# Walking a Small Binder Across a Tetratricopeptide Repeat Protein

A single histidine marks the middle of this site, on a helix where greasy leucines alternate with charged side chains. The target is a tetratricopeptide repeat protein from a Gammaproteobacteria bacterium, a class built from stacked helix pairs that often serve as docking surfaces for other proteins. The binder is a 66-residue minibinder. Every structure and every outcome below comes from a computer model; nobody has tested binding in the laboratory.

Target sequence: MMRACLLWALPFAVLAHPALETRIDDLNRAIAKTPTSAQLYLRRGYLHAQHGKTDQARQDYETAQQFSDGTNVRVALGNLYLHKGDHLKAHESFKAALAKSKDSSPAWLGQAKTAIALGAYELATLSYNRYLKFSNNPQPGYLAAAVRAIAPYDRKAAIELLNDGLKKFGPVPTLTALADELGPLSLIK

Starting binder sequence: MLEDLQRIQAALQGGASPEEMRRMLREFADRNYPPSPRREEFLRAVEASDDPAHLFRLLFKYDFED

This is the structural model for those sequences.
């Protein structure tokens, strides 16, 4: 047990390990007091997923879904399937989340990432634009990563997405560096 | 709808011909899309493609309203 901390050689890895166990223990105690709280199962599921405990995360999300089958649970399941590489199940989970809430920026972001993995670049563009529309704090890094992923396979969709990002964020360094990298994209208004 | 998508994905991975993919996509539309202008656009795009990977991607283009 103590030797696992020595194997990491990094201070951050040591600190993260004890914090996780404490947070799981706190959630176990809260769940024992309130065993019907969807939110507590959802929170514990998030921690399990972050640490690679996929089956435990799925069980907690399914339990949360029994008590409250909302947008957040569908997003959590979608992200789990995306992480596992089950892109069709991820797509269907995010689609179900969006059927419950059309303005869920986490659901649109998850759908956009899933669409890239499926090669569905038009859906990816639509989904990133919806993320930009509904997010309170949109991140140009997600869009830049998407443009780079799409460009070798669908240059037209990549150019369209980059132009949408430039319209939303302006010529921020992340996007202008990408425009220079892609070359003749400057031919697009 | 998921089971249909999984069958079509398996066919693509198994090397399905463009015509086999088009047939599966027509059947998908018959089962999952009610008559609409969007369904007609989907079917036109299906008939215009000879690339199995492109045909598979059409399944995700027409699911959402603009």
């Amino acid at each position: 047990m103590m030797r696992a901390c020595l194997l990491w050689a990094l201070p951050f890895a040591v600190l993260a390990h004890p914090a996780l166990e404490t947070r799981i223990d706190d959630l176990n105690r809260a769940i024992a007091k309130t065993p019907t709280s969807a939110q507590l199962y959802l929170r514990r599921g998030y921690l399990h997923a972050q640490h690679g405990k996929t089956d435990q995360a799925r069980q907690d999300y399914e339990t949360a879904q029994q008590f409250s089958d909302g947008t957040n649970v569908r997003v959590a399941l979608g992200n789990l399937y995306l992480h596992k590489g089950d892109h069709l199940k991820a797509h269907e989970s995010f689609k179900a989340a969006l059927a419950k809430s059309k303005d869920s920026s986490p659901a649109w972001l998850g759908q956009a990432k899933t669409a890239i993995a499926l090669g569905a670049y038009e859906l990816a563009t639509l989904s990133y634009n919806r993320y930009l529309k509904f997010s309170n704090n949109p991140q140009p890094g997600y869009l830049a990563a998407a443009v780079r992923a799409i460009a070798p396979y669908d240059r037209k969709a990549a150019i369209e997405l980059l132009n949408d990002g430039l319209k939303k964020f302006g010529p921020v360094p992340t996007l202008t560096a990408l425009a220079d990298e892609l070359g003749p994209l400057s031919l697009i208004k | 709808m998921l089971e249909d998508l999984q069958r079509i994905q398996a066919a693509l991975q198994g090397g399905a011909s463009p015509e086999e993919m088009r047939r599966m996509l027509r059947e998908f539309a018959d089962r999952n899309y009610p008559p609409s202008p969007r369904r007609e656009e989907f079917l036109r795009a299906v008939e215009a493609s000879d690339d199995p990977a492109h045909l598979f991607r059409l399944l995700f283009k027409y699911d959402f309203e603009d």

The histidine is H91. Around it on the target lie L88, the acids E92 and D86, and the base K95. Further along are G119, A120, E122 and a greasy patch including L118, L123 and L126. The binder meets this surface with its first helix (L2, L5, Q9) and its last, helix 4 (R57, F60, K61, D63, F64). Each step below changes the best design so far and is compared with it.

## Step 1: D to N at position 66

Position 66 is the binder's last residue, in the loop after helix 4. The mutation swaps a negative side chain for a neutral one of similar size. The old D66 has no lasting contact with the target.

The predicted effect is close to nil, so the best design so far keeps D66. N66 finds no lasting contact either, which fits so small a change.

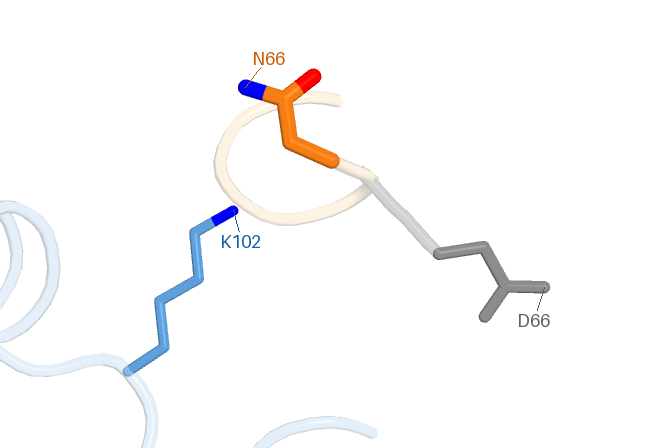
D to N at position 66, with the old side chain in gray, the new one in orange and the target's K102 in blue; the old binder is laid onto the new pose. The close-ups each come from a single predicted structure, whose polar contacts are dashed; a bond that most other predictions lack is treated as absent in the text.

## Step 2: Q to R at 6, F to W at 56, F to A at 64, D to N at 66

Four mutations arrive together. On helix 1, Q6 only grazes the target's L88 and K89. On helix 4, F56 brushes L88, while F64 lies against W108 and L123. D66 is still without a partner.

The modelled interaction gets much stronger, and all four mutations are carried forward. R6 now forms a salt bridge with the target's D86. W56 rests on L88, and its side chain hydrogen-bonds to the backbone of L118. A64 sits against L126, and the backbone of N66 hydrogen-bonds to K102. The unchanged R57 gains A120 and a salt bridge with E122, while L2 loses E92 and Q9 loses L88. The new opposite-charge pairs probably help, but the four mutations are not separated here; only N66 has been tried alone, with no visible benefit.

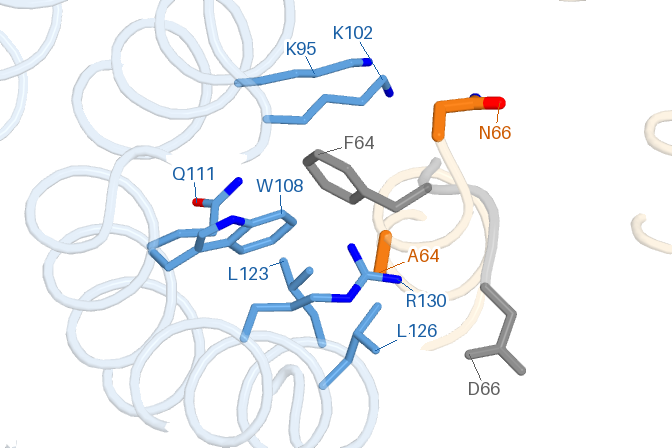
F to A at position 64 and D to N at position 66, near the target's K102, L123 and L126.

## Step 3: D to E at position 63

D63, on helix 4, hydrogen-bonds to the target's H91 and forms a salt bridge with K95, lying against it as well. The mutation keeps the negative charge but lengthens the side chain.

This version is predicted to bind worse, so D63 stays. E63 keeps both the hydrogen bond and the salt bridge, yet now sits close to the target's E92, another acid. Repulsion between the two negative charges is a likely cost. A64 also loses its contact with L126.

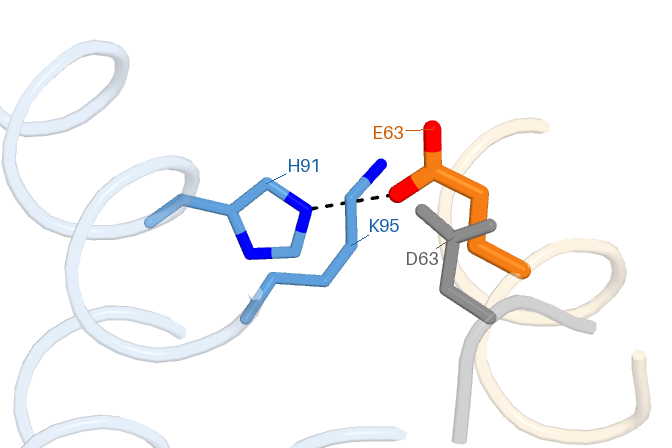
D to E at position 63, beside the target's H91 and K95.

## Step 4: F to M at 60, K to V at 61, D to F at 63, E to D at 65

All four positions lie on helix 4. F60 covers a broad greasy area of the target: L88, H91, L118, A120 and L123. K61 lightly meets E122, D63 holds H91 and K95 as before, and E65 skims L126.

The modelled interaction gets weaker, and none of the four is kept. M60 retains L88 and A120, and its backbone hydrogen-bonds to H91. V61 reaches L123. F63 lies against H91, E92 and K95, with a backbone hydrogen bond to K95, while D65 has no lasting contact. Elsewhere, Q9 gains L88 and A64 loses L126. A plausible cause is the missing charge at position 63, since phenylalanine cannot form a salt bridge with K95, though the other mutations may contribute.

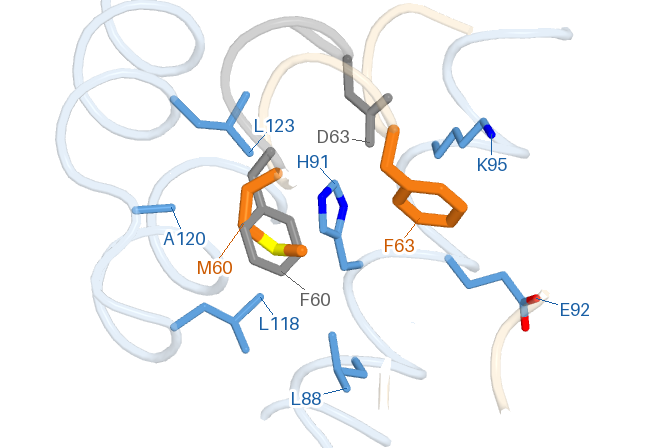
F to M at position 60 and D to F at position 63, around the target's L88, H91, K95 and A120.

## Step 5: L to F at position 2

L2, near the start of helix 1, rests on the target's L88 and K89. The mutation replaces it with a larger, aromatic side chain.

The predicted effect is negative, and L2 remains. F2 meets the same two residues, so the contacts do not explain the loss. The bulkier ring may simply fit less well.

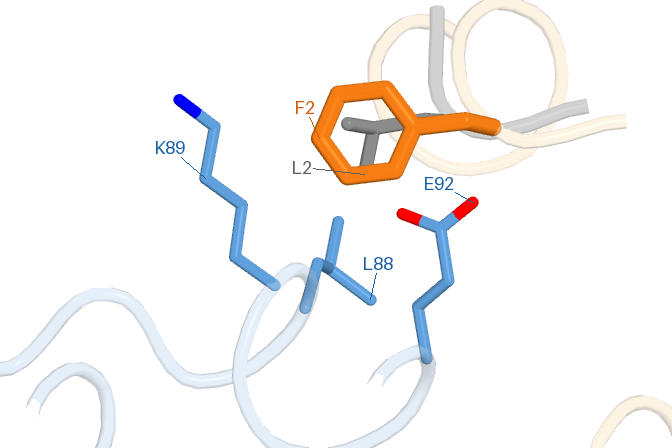
L to F at position 2, over the target's L88 and K89.

## Step 6: R to N at 6, F to Y at 60, A to M at 64, E to M at 65

R6, on helix 1, pairs with the target's D86. The other three positions are on helix 4: F60 spans the greasy patch from L88 to L123, A64 touches L126, and E65 grazes it.

This combination is predicted to bind far worse, and the best design so far is unchanged. The model no longer places the binder with any confidence, so there are no new contacts to interpret. One possible contributor is N6, which is neutral and cannot form the salt bridge with D86, but the four mutations cannot be told apart.

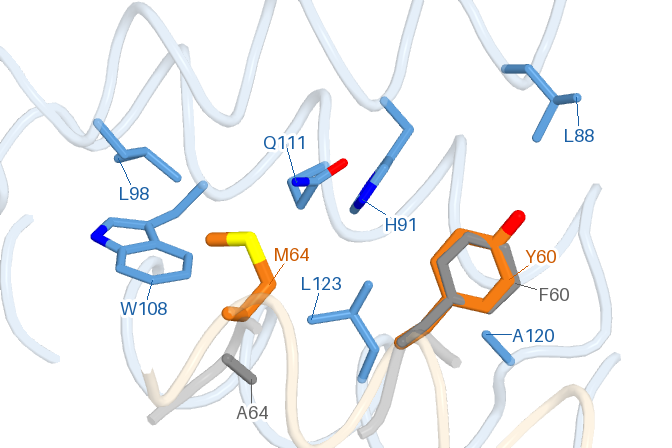
F to Y at position 60 and A to M at position 64, near the target's L88, H91, A120 and L123.

## Step 7: L to M at 5, W to R at 56, F to M at 60

L5, on helix 1, sits on the target's L88. On helix 4, W56 also covers L88 and hydrogen-bonds through its side chain to the backbone of L118, while F60 spans L88, H91, L118, A120 and L123.

Again the model expects weaker binding, and the three mutations are dropped. M5 touches L88 and H91, and M60 keeps only H91 and A120. R56 preserves the hydrogen bond to L118 but gives up L88. K61 and E65 gain L126 as A64 loses it, and D63 comes near the like-charged E92. Trading a large aromatic ring for a charged chain over a leucine is a likely part of the problem, although three changes are mixed here.

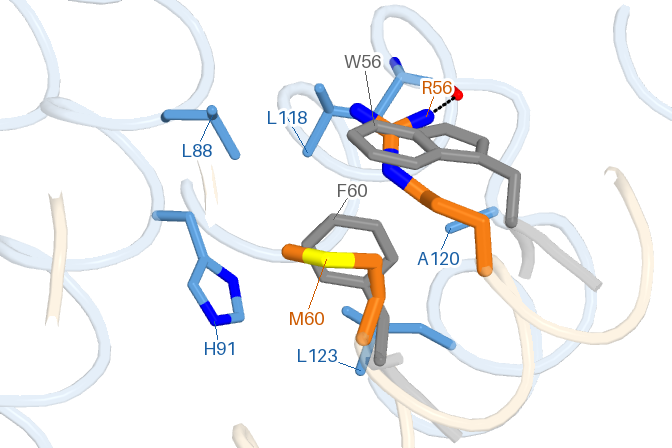
W to R at position 56 and F to M at position 60, near the target's L88, H91, L118 and A120.

## Step 8: R to F at 57, A to T at 64, E to G at 65

All three positions are on helix 4. R57 lies along the target's G119 and A120 and forms a salt bridge with E122. A64 touches L126, which E65 only skims.

The modelled interaction gets much weaker, and R57, A64 and E65 all stay. With no trustworthy placement of the binder, the new side chains cannot be assigned contacts. Phenylalanine has no charge to offer E122, which may matter, but the other two mutations could share the blame.

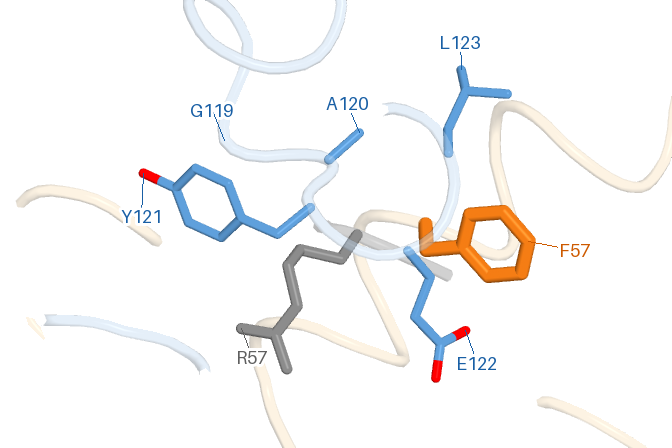
R to F at position 57, near the target's G119, A120 and E122.

## Step 9: M to R at position 1

M1 sits in the short loop before helix 1 and makes only slight contact with the target's K95. The mutation puts a positive charge there.

The design is predicted to bind better, and R1 is carried forward. R1 forms a salt bridge with the target's E92, the likely source of the gain, despite lying near the like-charged K95. Other contacts shift: R6 and Q9 now reach L88, while R57 loses A120 and A64 loses L126. D63 moves close to E92 and gives up its salt bridge with K95.

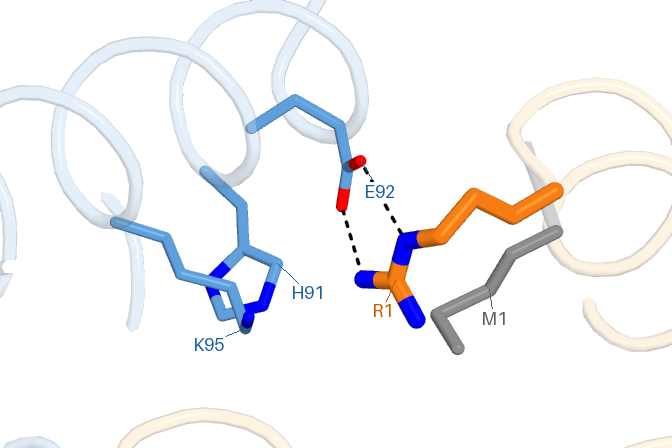
M to R at position 1, between the target's E92 and K95.

## Step 10: W to Y at position 56

In the current model, helix 4's W56 is held by its side-chain hydrogen bond to the backbone of the target's L118. Tyrosine is also aromatic and polar, but smaller.

The predicted effect is negative, so W56 stays. Y56 only grazes L118 and the hydrogen bond is gone, perhaps because the smaller side chain does not reach as well. R57 regains A120, which does not make up the difference.

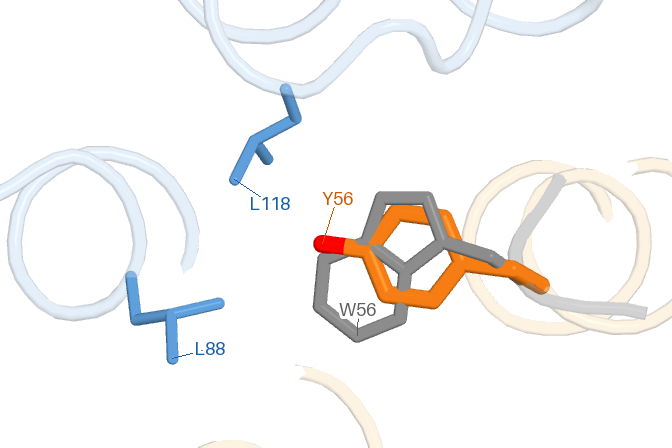
W to Y at position 56, beside the target's L88 and L118.

## Step 11: L to I at position 2

L2 still rests on the target's L88 and K89. The mutation keeps the size and greasiness but moves the branch point of the side chain.

Predicted binding stays level, and L2 is retained. I2 meets the same two residues, as expected for such similar side chains. R6 drifts near K89, which carries the same charge.

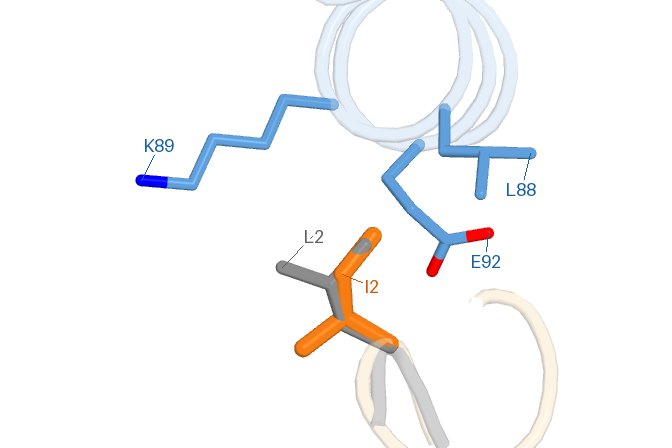
L to I at position 2, over the target's L88 and K89.

## Step 12: R to K at position 57

R57 contacts the target's G119 and forms a salt bridge with E122. Lysine keeps the positive charge on a different side chain.

The mutated binder is predicted to bind worse, and R57 is kept. K57 makes only passing contact with G119, A120 and D154. The neighboring K61 takes up a salt bridge with E122, while R6 loses L88. Charge alone seems insufficient here; arginine's larger charged group probably suits this spot better.

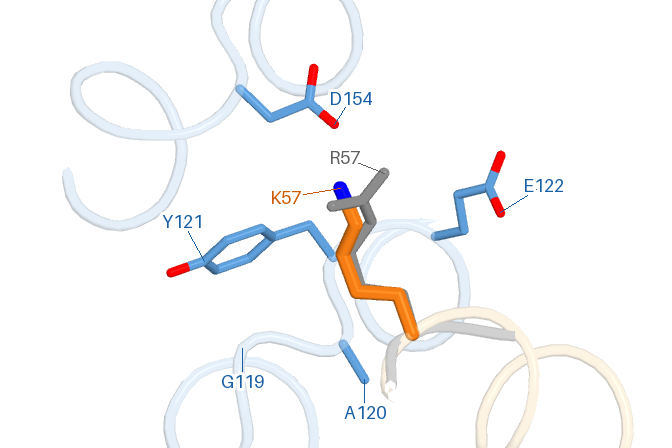
R to K at position 57, near the target's G119, A120, E122 and D154.

## Step 13: R to A at 7, L to I at 25, F to I at 60

R7, on helix 1, and L25, on helix 2, have no lasting contact with the target. F60, on helix 4, still covers L88, H91, L118, A120 and L123.

The predicted effect is positive, and all three mutations are carried forward. A7 and I25 remain away from the target, and I60 keeps only A120. R57 regains A120, K61 gains L123, and D63 recovers its salt bridge with K95, though it no longer lies against that residue. Q9 loses L88, and E65 loses a salt bridge with R130. The contacts do not clearly explain the gain, and nothing here shows which mutation matters.

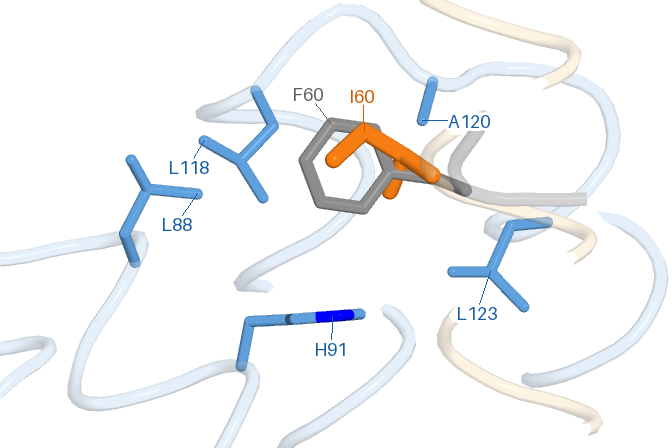
F to I at position 60, near the target's L88, H91, L118, A120 and L123.

## Step 14: R to Y at 6, D to Q at 63, N to E at 66

R6 pairs with the target's D86 and rests on L88. D63 hydrogen-bonds to H91 and forms a salt bridge with K95, to which its backbone also hydrogen-bonds. N66, in the end loop, just reaches K95.

The modelled interaction gets far weaker, and all three mutations are rejected. Y6 hydrogen-bonds to D86 and keeps L88. Q63 turns to E92 with a hydrogen bond and keeps the backbone link to K95. E66 still only skims K95, and Q9 gains L88. Two neutral side chains have replaced two charged ones, and losing both salt bridges is the likeliest reason.

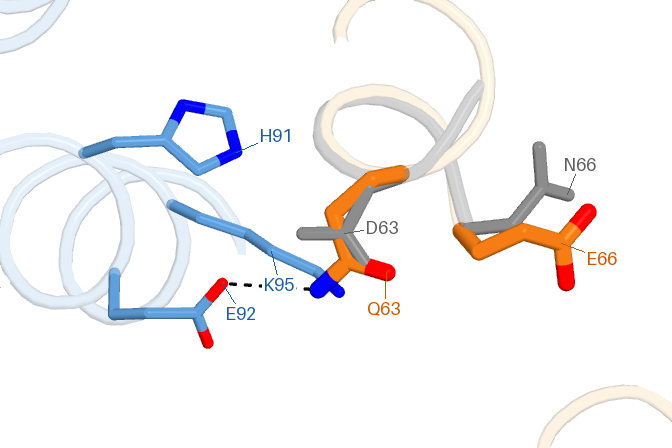
D to Q at position 63 and N to E at position 66, near the target's H91, E92 and K95.

## Step 15: R to N at 6, Q to M at 9, R to Y at 57, D to S at 63

Three of these positions hold salt bridges: R6 with the target's D86, R57 with E122, and D63 with K95. The fourth, Q9 on helix 1, lightly meets L88 and L118.

Predicted binding falls sharply, and the best design so far stands. The model cannot settle on a placement for the binder, so no new contacts can be read. All three salt-bridging side chains become neutral at once, which probably accounts for much of the loss, though their shares are unknown.

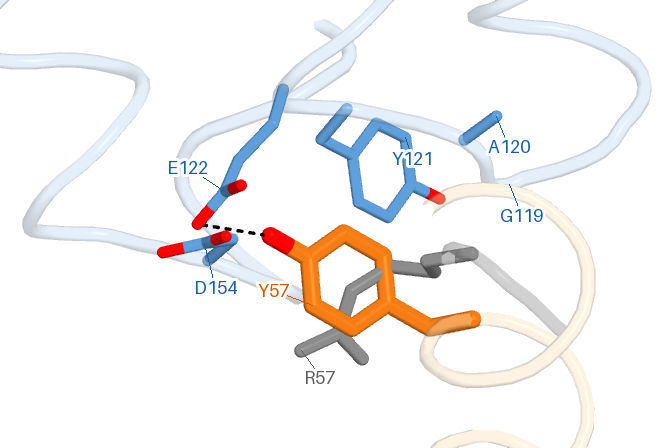
R to Y at position 57, near the target's G119, A120, E122 and D154.

## Step 16: I to L at position 60

I60, on helix 4, touches only the target's A120. Leucine is equally greasy and nearly the same size.

The model sees no real difference, and I60 stays. L60 meets H91 and L118 as well as A120, while Q9 gains L88 and E65 gains L126. Why these extra contacts bring no predicted benefit is not clear from the model.

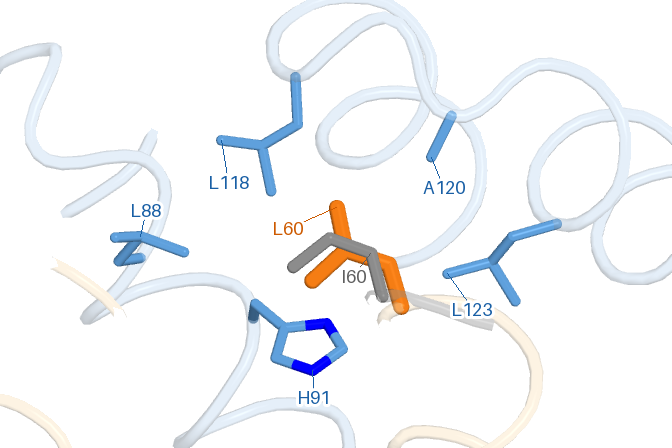
I to L at position 60, near the target's H91, L118 and A120.

## The final design

The overall best is the design from step 13, predicted to bind far better than the start. It carries R1, R6, A7, I25, W56, I60, A64 and N66.

Final binder sequence: RLEDLRAIQAALQGGASPEEMRRMIREFADRNYPPSPRREEFLRAVEASDDPAHLWRLLIKYDAEN

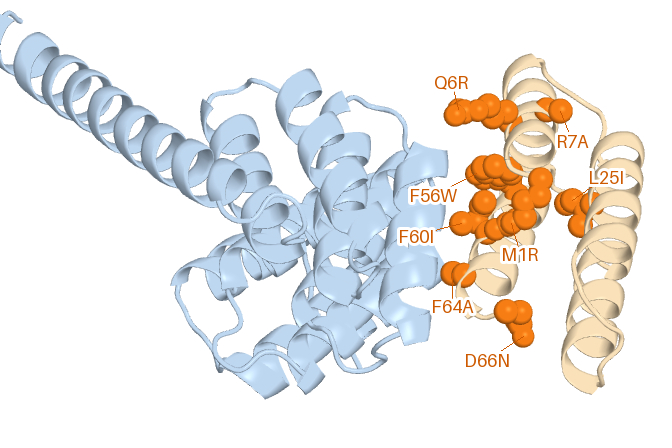
The whole final complex, with the target in pale blue, the binder in pale orange and the side chains that differ from the start as orange spheres.

## What this target wants from a binder

The predictions favor matching the target's charges. A positive side chain at position 1 suits E92, and this is the clearest single gain. Arginine at 6 faces D86, and every design that loses it does far worse, though always alongside other mutations. Arginine at 57 suits E122; lysine alone is worse there, and the neutral replacements appear only in poor combinations. Aspartate at 63 serves H91 and K95. Glutamate alone is worse, perhaps because it crowds E92, and neutral residues appear only in designs that lose ground.

Around L88, the predictions favor leucine or isoleucine at position 2 over phenylalanine, leucine at 5 (methionine was tried only in a mixture), and tryptophan at 56, where tyrosine alone is worse. Position 60 needs a greasy side chain, but more contact is not plainly better: isoleucine and leucine score alike, and isoleucine arrived in an improved design while touching less than phenylalanine. Alanine at 64 came in with a strong group of mutations, so its own value is uncertain.

What to avoid, on these predictions, is neutralizing several salt-bridging positions at once, bringing an acid close to E92, or assuming that a similar side chain will keep the same partner.